Antibody design against a Deinococcus dehydratase

The target was 4a-hydroxytetrahydrobiopterin dehydratase from Deinococcus, or possibly one domain of it. The site comprised a loop near its N-terminus together with neighbouring helices and loops.

Target sequence: MSYDPRMAYDPSRLLSDGDVQARKAPGWWGDDGRLWREYTFDTYKSGVEFAVKVAAQAEAQNHHPDILIGYRKVKVSYFTHDAGGITDLDIAGSAAVNALYGE

Starting antibody Fv: VH: EVQLVQSGAEVKKPGESLNISCKASGYTFTKHLLAWVRQLPGKGLEWMGIINPKNSITRYSPSFQGQVTISADKSISTAYLQWRSLKASDSAVYYCARGPTEESDDGLWGRGTLVTVSS VL: QSVLTQPPSVSGAPGQRVTISCAGSSSNNLGPYVVYWYQQLPGTAPKLLIYGNDKRPSGVPDRFSGSKSGTSASLAITGLQAEDEADYYCQSYDRSLGGHGVFGTGTKVTVL

The predicted pose of the binder on its target:
Amino acid sequence: MSYDPRMAYDPSRLLSDGDVQARKAPGWWGDDGRLWREYTFDTYKSGVEFAVKVAAQAEAQNHHPDILIGYRKVKVSYFTHDAGGITDLDIAGSAAVNALYGE
Amino acid sequence: EVQLVQSGAEVKKPGESLNISCKASGYTFTKHLLAWVRQLPGKGLEWMGIINPKNSITRYSPSFQGQVTISADKSISTAYLQWRSLKASDSAVYYCARGPTEESDDGLWGRGTLVTVSS
Amino acid sequence: QSVLTQPPSVSGAPGQRVTISCAGSSSNNLGPYVVYWYQQLPGTAPKLLIYGNDKRPSGVPDRFSGSKSGTSASLAITGLQAEDEADYYCQSYDRSLGGHGVFGTGTKVTVL
Repeated sequence: MSYDPRMAYDPSRLLSDGDVQARKAPGWWGDDGRLWREYTFDTYKSGVEFAVKVAAQAEAQNHHPDILIGYRKVKVSYFTHDAGGITDLDIAGSAAVNALYGE
Repeated sequence: EVQLVQSGAEVKKPGESLNISCKASGYTFTKHLLAWVRQLPGKGLEWMGIINPKNSITRYSPSFQGQVTISADKSISTAYLQWRSLKASDSAVYYCARGPTEESDDGLWGRGTLVTVSS
Repeated sequence: QSVLTQPPSVSGAPGQRVTISCAGSSSNNLGPYVVYWYQQLPGTAPKLLIYGNDKRPSGVPDRFSGSKSGTSASLAITGLQAEDEADYYCQSYDRSLGGHGVFGTGTKVTVL
């Protein structure tokens, strides 16, 4: 699930605000120049465990989100630094992180 | 009309600085990345780097990191490629380019700027 | 610097089919990254020929087609015509630190 083989990932092509709104995974926000979601957990430890899974996936995909571990909450934020904005890589990341959370 | 207009040919000596330009018209400059491409005489295309004109975030090929500066002035829809100290090996044609968009599936290329560096 | 390997030249008679391969190195086997193809006629700036691996801009004849597998990409020209004599470049991205663009080495197409 880490990427759709029919997609042609282009780290140098910016998505418009309309594309981001149409293509972001459910529960994600994309209207402030970054693509992000905050996930909730029953325990602090389960949030940390989730963050580790997100990090491992990011290493495998060579595309890294910011991960903020709060009390029973984890915020994951994507941005393509090479492009200075949101690209297909960020969209794919949002779907993959939802899958890790069980959605 | 949609176009990228590059500054004219340059003849320089080694050690001199240089700033060449690429002016965009007919599209929203800040919505699309703009790349610079080098072509040495008789050789192929080399990807140099790319800039997001909205926020000036840049990315360079490793071969060009530290060798040139890519910048943009969004108030006049213009991107720049800059050298602090030219070498004879910098003699080449330099292109600016923008990829296809949802509104236009043709990419855009400037006509190129010939830079000649000789002593 | 990473490069994408293309044959230096290919040739064909008018009406024939030619193909141009574009292969990544061991550090850049194309992966999920998009492939672009460009045509450069003598003395002119490059022109976009294929984007998104296999999509043609409007105005590019359907005798040009692109394809991609996990380790390589290919451009095919069918019904070869004299005006197809040009240099052709693929372009994709390097998976190494930074995700920067990289061009192929270029292929001269000669029409016999």

HC and LC mark the antibody's heavy and light chains, each numbered sequentially. Initially, the LC lay mainly along target Ala8 to Ser12, while the HC reached target Ser12, Leu14 and Asp82 to Gly84. All structures and outcomes here were computed predictions, with no measured affinities behind them. Each variant was made from, and compared with, the best design so far, called the template.

1. HC K31E/I57V with LC Y33S/Y93Q had a strongly negative predicted effect. LC Tyr33 and Tyr93 had both rested against target Pro11, with Tyr93 also hydrogen-bonding to target Asp10 and Ser12. The variant could not be placed reliably. Losing two rings may have left that loop unsupported, although the HC edits, beside target Leu14 and Gly84, could have contributed.

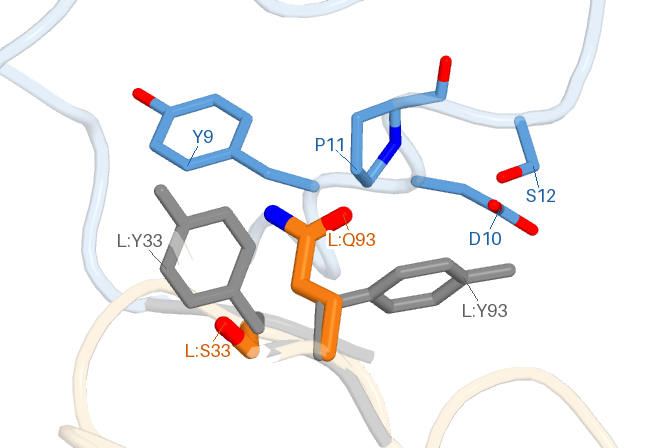
LC Y93Q/Y33S overlaid on the template's pose, with old side chains gray, new ones orange and target Tyr9 to Ser12 blue. Dashes in these pictures mark polar contacts in a single prediction; only those that persist from model to model count as bonds in the text.

2. For LC Y93D alone, the predicted effect was negative. No dependable binding geometry emerged. Aspartate removed the ring covering target Pro11 and Ser12, and probably brought a repelling charge near target Asp10.

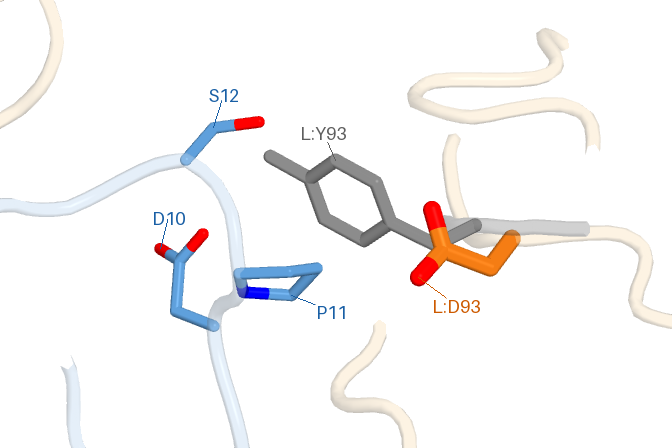
LC Y93D on the template's pose, beside target Asp10, Pro11 and Ser12.

3. HC E102L with LC V34D/Y93F/G99H had a positive predicted effect and became the template. HC Leu102 replaced a like-charge encounter with target Asp19 by packing against Asp19 and Arg13. LC Asp34 kept the backbone hydrogen bond to target Tyr9 and gained a salt bridge to target Arg13, despite lying near the target's acidic Asp10 and Asp88. LC Phe93 retained packing without tyrosine's hydrogen bonds. Where glycine had offered little, LC His99 met target Pro11 and Leu89 and hydrogen-bonded to the backbone of target Asn62. The pose shifted, and HC Arg59 lost its salt bridge to target Asp82, so no single edit could take the credit.

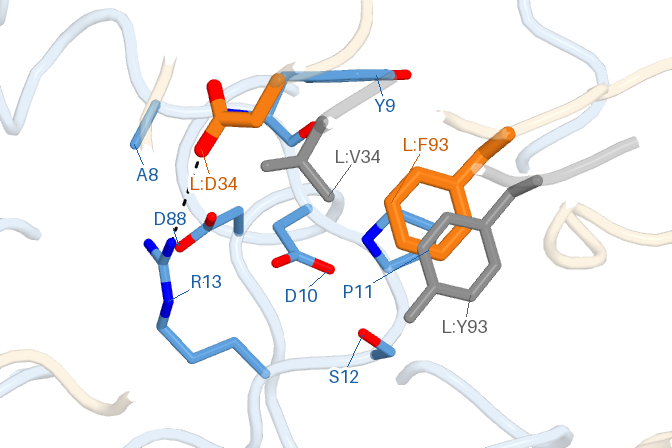
LC V34D/Y93F with target Ala8 to Arg13 and Asp88.

4. The predicted effect of HC L33E with LC P32D/G52S/H99R was strongly negative. The modelled complex was uncertain. Charges had replaced three packing residues: HC Leu33 against target Leu14, LC Pro32 against target Tyr9, and LC His99 against target Pro11 and Leu89. Burying charge on such nonpolar surfaces was probably costly.

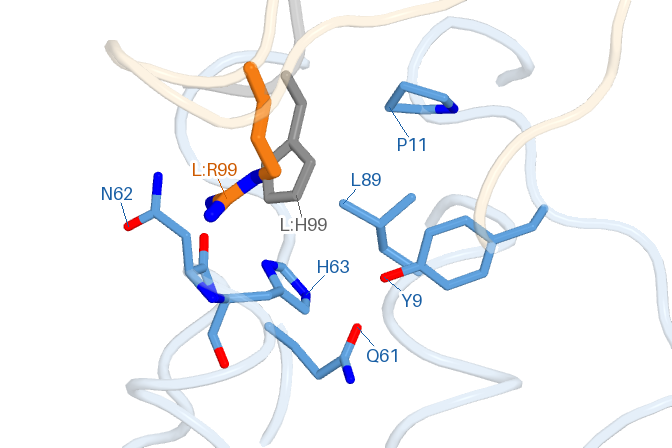
LC H99R on the template's pose, near target Pro11, Asn62 and Leu89.

5. LC F93M was strongly negative in its predicted effect. Phenylalanine had lain across target Asp10, Pro11 and Ser12, whereas methionine yielded no trustworthy arrangement. This suggested that a flat, rigid ring mattered beyond hydrophobicity alone.

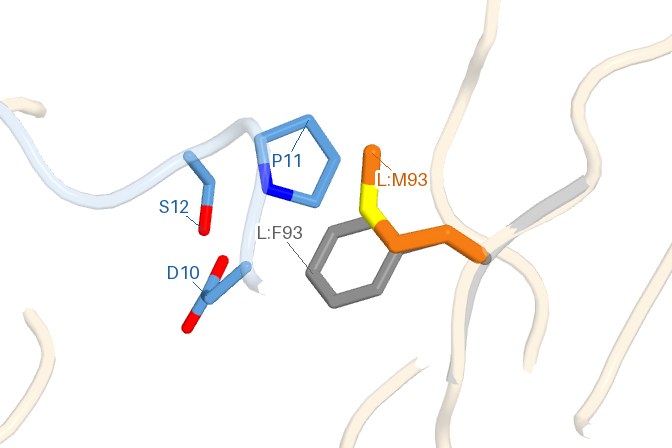
LC F93M on the template's pose, beside target Asp10, Pro11 and Ser12.

6. LC Y33H/D54K/R95L produced a large negative predicted effect. LC Tyr33 had packed against target Tyr9 and Pro11, and LC Arg95 had hydrogen-bonded to target Gln61, while LC Asp54 had no lasting contact. Disturbing the first two was a plausible cause, but the new contacts could not be established.

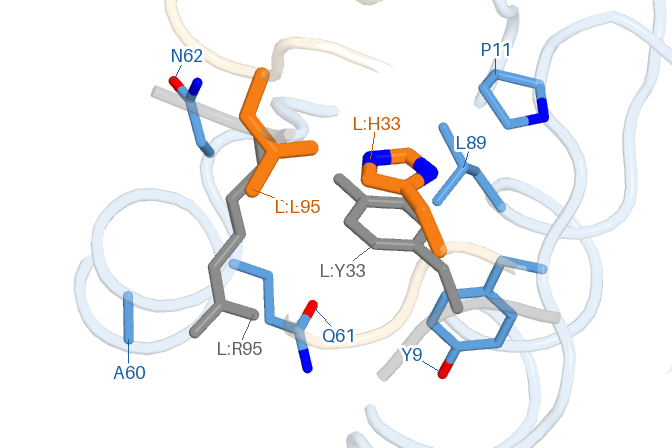
LC R95L/Y33H near target Tyr9, Pro11, Gln61 and Asn62.

7. With HC E103R, the predicted effect was neutral, and the edit was not kept. Glutamate had sat near the like charge of target Asp19. Arginine removed that pairing but found no steady partner, which may explain why charge reversal brought no gain.

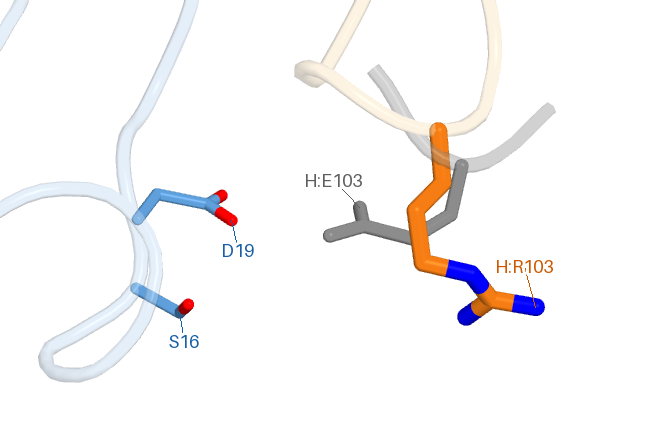
HC E103R with target Ser16 and Asp19.

8. Combining HC N55Q/L102K with LC Y33H gave a strongly negative predicted effect. The variant's placement was unreliable. HC Leu102 had contacted both Arg13 and Asp19 of the target, so lysine may have met repulsion as well as attraction. The HC Asn55 hydrogen bond to target Gly84 and the LC Tyr33 packing were also at risk.

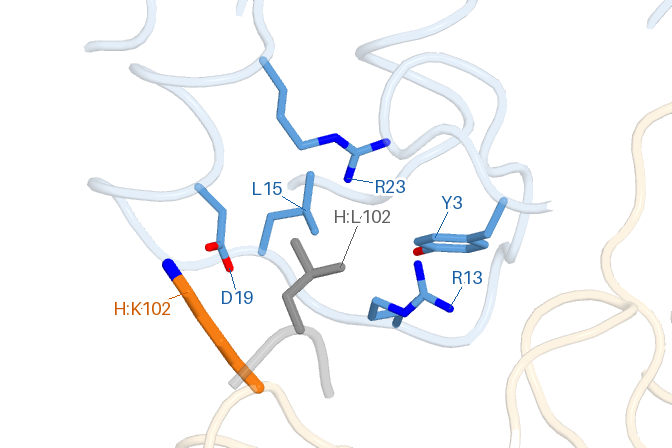
HC L102K on the template's pose, near target Arg13, Asp19 and Arg23.

9. HC L102E with LC K55E/R95S/H99G had a sharply negative predicted effect. No convincing complex resulted. Two edits reversed earlier changes, presumably restoring repulsion from target Asp19 and removing histidine's contacts. The others altered LC Lys55, against target Tyr3, and LC Arg95, against target Gln61, so the causes could not be separated.

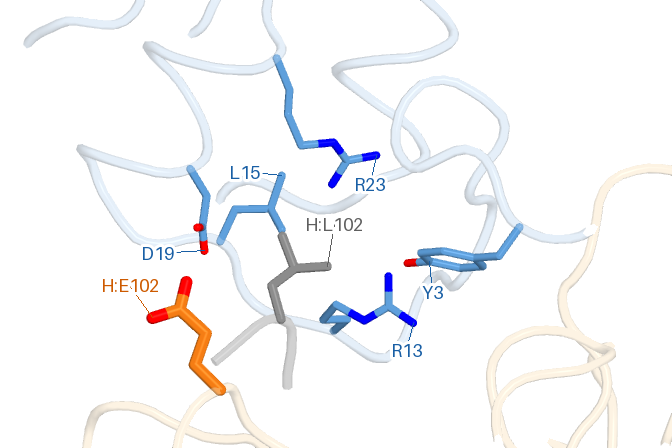
HC L102E on the template's pose, near target Arg13, Leu15 and Asp19.

10. For LC G52L, the predicted effect was strongly negative. Glycine had only grazed target Tyr3, and the variant had no reliable pose, so contacts did not explain the result. Leucine may have lacked room or strained the loop's backbone.

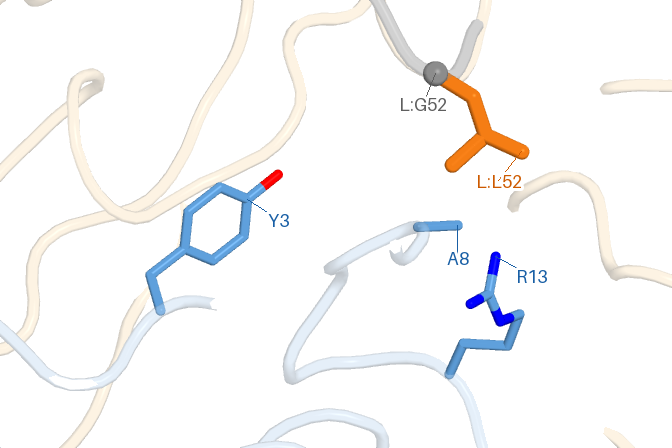
LC G52L with target Tyr3, Ala8 and Arg13.

11. HC L33Y/N52M/I57L/R59G brought a large negative predicted effect. HC Asn52 and Arg59 had hydrogen-bonded to the target backbone at Ala83 and Pro11, bonds their replacements could not reproduce. Tyrosine may also have crowded target Ser12 and Leu14, although the model was too uncertain to show this.

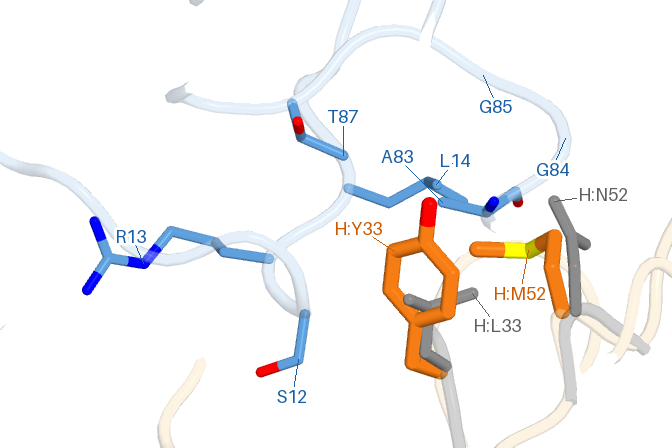
HC L33Y/N52M on the template's pose, near target Ser12, Leu14, Ala83 and Gly84.

12. The predicted effect was strongly negative for HC N55G/I57E with LC F93L. The new interface was ill-defined. Glycine deleted the amide bonded to the backbone of target Gly84, glutamate put an acid where isoleucine had touched target Asp82, and leucine removed the ring over target Pro11. Any of these could have hurt.

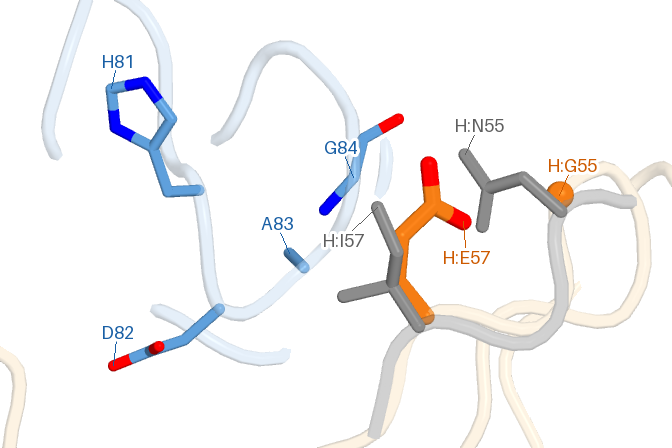
HC I57E/N55G on the template's pose, beside target His81 to Gly84.

13. LC Y33Q alone had a strongly negative predicted effect. Tyrosine had nestled against target Tyr9 and Pro11, and with glutamine the antibody could not be confidently positioned. Aromatic faces suit both partners, and a flexible amide was probably a poor substitute.

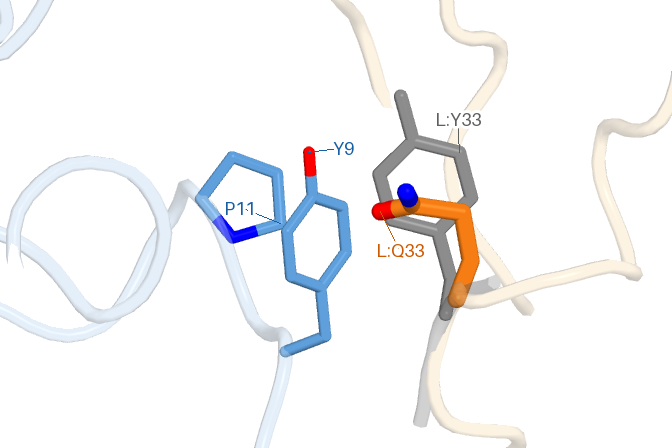
LC Y33Q on the template's pose, beside target Tyr9 and Pro11.

14. LC L97R gave a positive predicted effect and was carried forward. Leucine had only brushed target Asn62, and arginine made no persistent contact, so the benefit was presumably indirect. Elsewhere, HC Leu102 reached target Leu15 and LC Tyr33 reached target Leu89, while HC Ile50, Ile57 and Arg59 lost contacts.

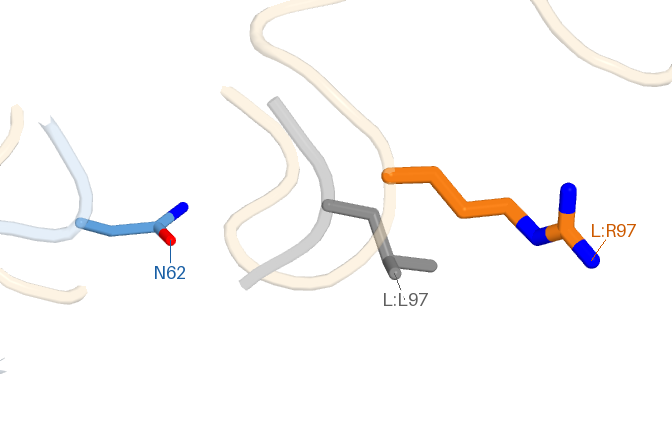
LC L97R with target Asn62.

15. With LC P32L, the predicted effect was strongly negative. Proline had rested on target Gln61 in this template, whereas leucine packed against target Tyr9 and formed a backbone hydrogen bond with it. The recently gained contacts with target Leu15 and Leu89 disappeared, and LC Asp34 approached the like charge of target Asp88, perhaps outweighing the local gain.

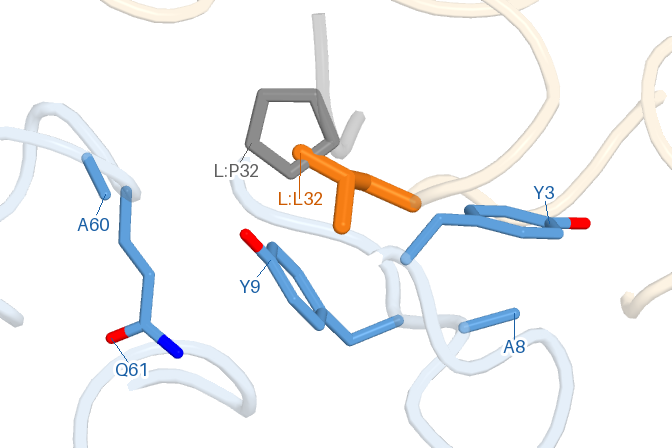
LC P32L near target Tyr9, Ala60 and Gln61.

16. HC L102Y had a positive predicted effect and entered the template. Tyrosine kept leucine's packing against target Leu15, Asp19 and Arg23, and added packing and hydrogen bonds to target Arg13 and Asp88. An uncharged ring with a polar tip appeared to suit this patch of mixed charges.

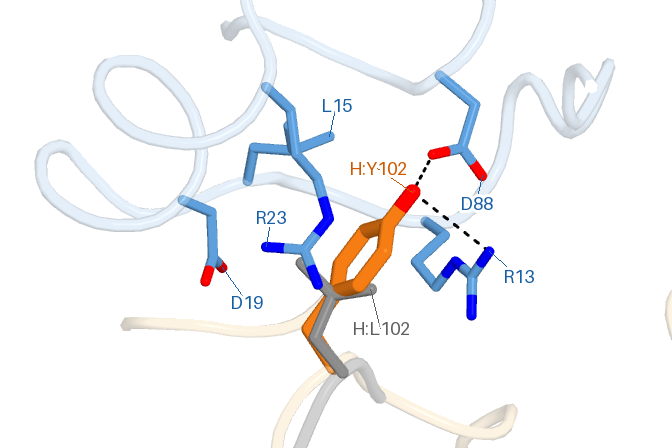
HC L102Y among target Arg13, Leu15, Asp19, Arg23 and Asp88.

17. For HC P100I with LC P32L/R95G, the predicted effect was positive, and all three edits were kept. HC Ile100 packed against target Arg13, which proline had scarcely reached. LC Leu32 retained proline's contact with target Gln61 and added target Tyr9, while LC Gly95 preserved the backbone hydrogen bond to target Asn62. Since LC P32L alone had been unfavorable, its effect may have depended on its surroundings, or the other edits may have offset it.

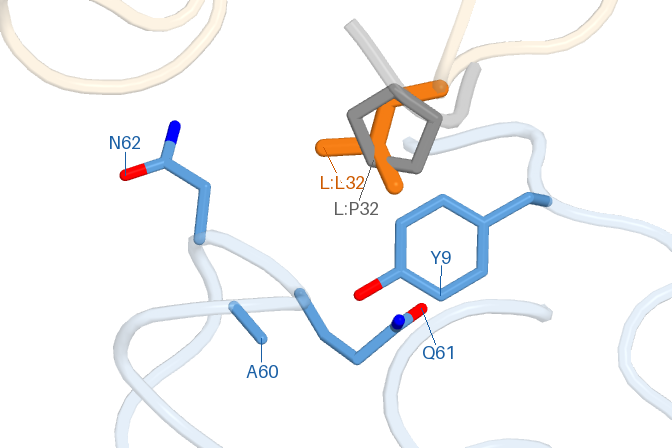
LC P32L with target Tyr9, Ala60, Gln61 and Asn62.

18. HC L33I was about neutral in its predicted effect, leaving the template unchanged. Isoleucine lost contact with target Ser12 but kept target Leu14 and Ala83, suggesting that the nonpolar contacts mattered more.

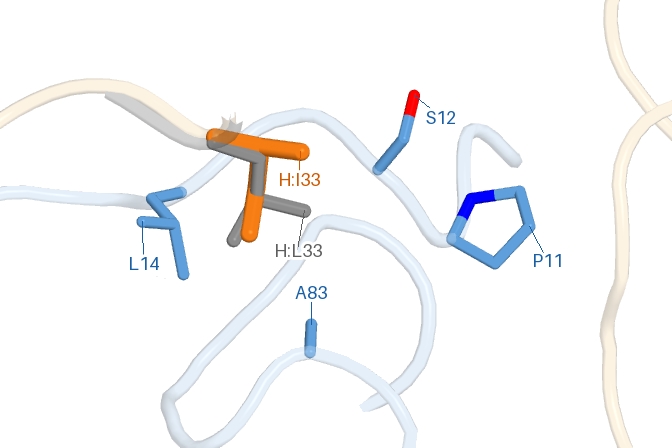
HC L33I near target Ser12, Leu14 and Ala83.

Variant 17 was the best design, with a strongly positive predicted effect relative to the start and a confidently modelled interface. It carried HC P100I/E102Y and LC P32L/V34D/Y93F/R95G/L97R/G99H.

Final sequence: VH: EVQLVQSGAEVKKPGESLNISCKASGYTFTKHLLAWVRQLPGKGLEWMGIINPKNSITRYSPSFQGQVTISADKSISTAYLQWRSLKASDSAVYYCARGITYESDDGLWGRGTLVTVSS VL: QSVLTQPPSVSGAPGQRVTISCAGSSSNNLGLYDVYWYQQLPGTAPKLLIYGNDKRPSGVPDRFSGSKSGTSASLAITGLQAEDEADYYCQSFDGSRGHHGVFGTGTKVTVL

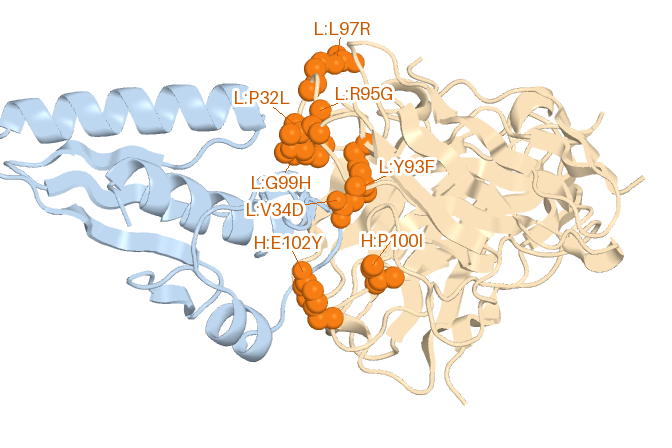
The final complex, with the target pale blue, the antibody pale orange and side chains differing from the start as orange spheres.

The predictions favored aromatic rings at LC positions 33 and 93, around target Pro11, and tyrosine at HC 102, linking target Arg13 and Asp88. Single edits also supported glycine at LC 52, arginine at LC 97, and either leucine or isoleucine at HC 33. Evidence was less direct for HC Ile100 and LC Asp34 and His99, which arrived in groups, and for keeping HC Asn52 and Asn55 against the target backbone at Ala83 and Gly84. The changes to avoid were removing either LC ring, adding bulk at LC 52 and, more tentatively, placing charge at HC 102 or against the target's nonpolar surfaces.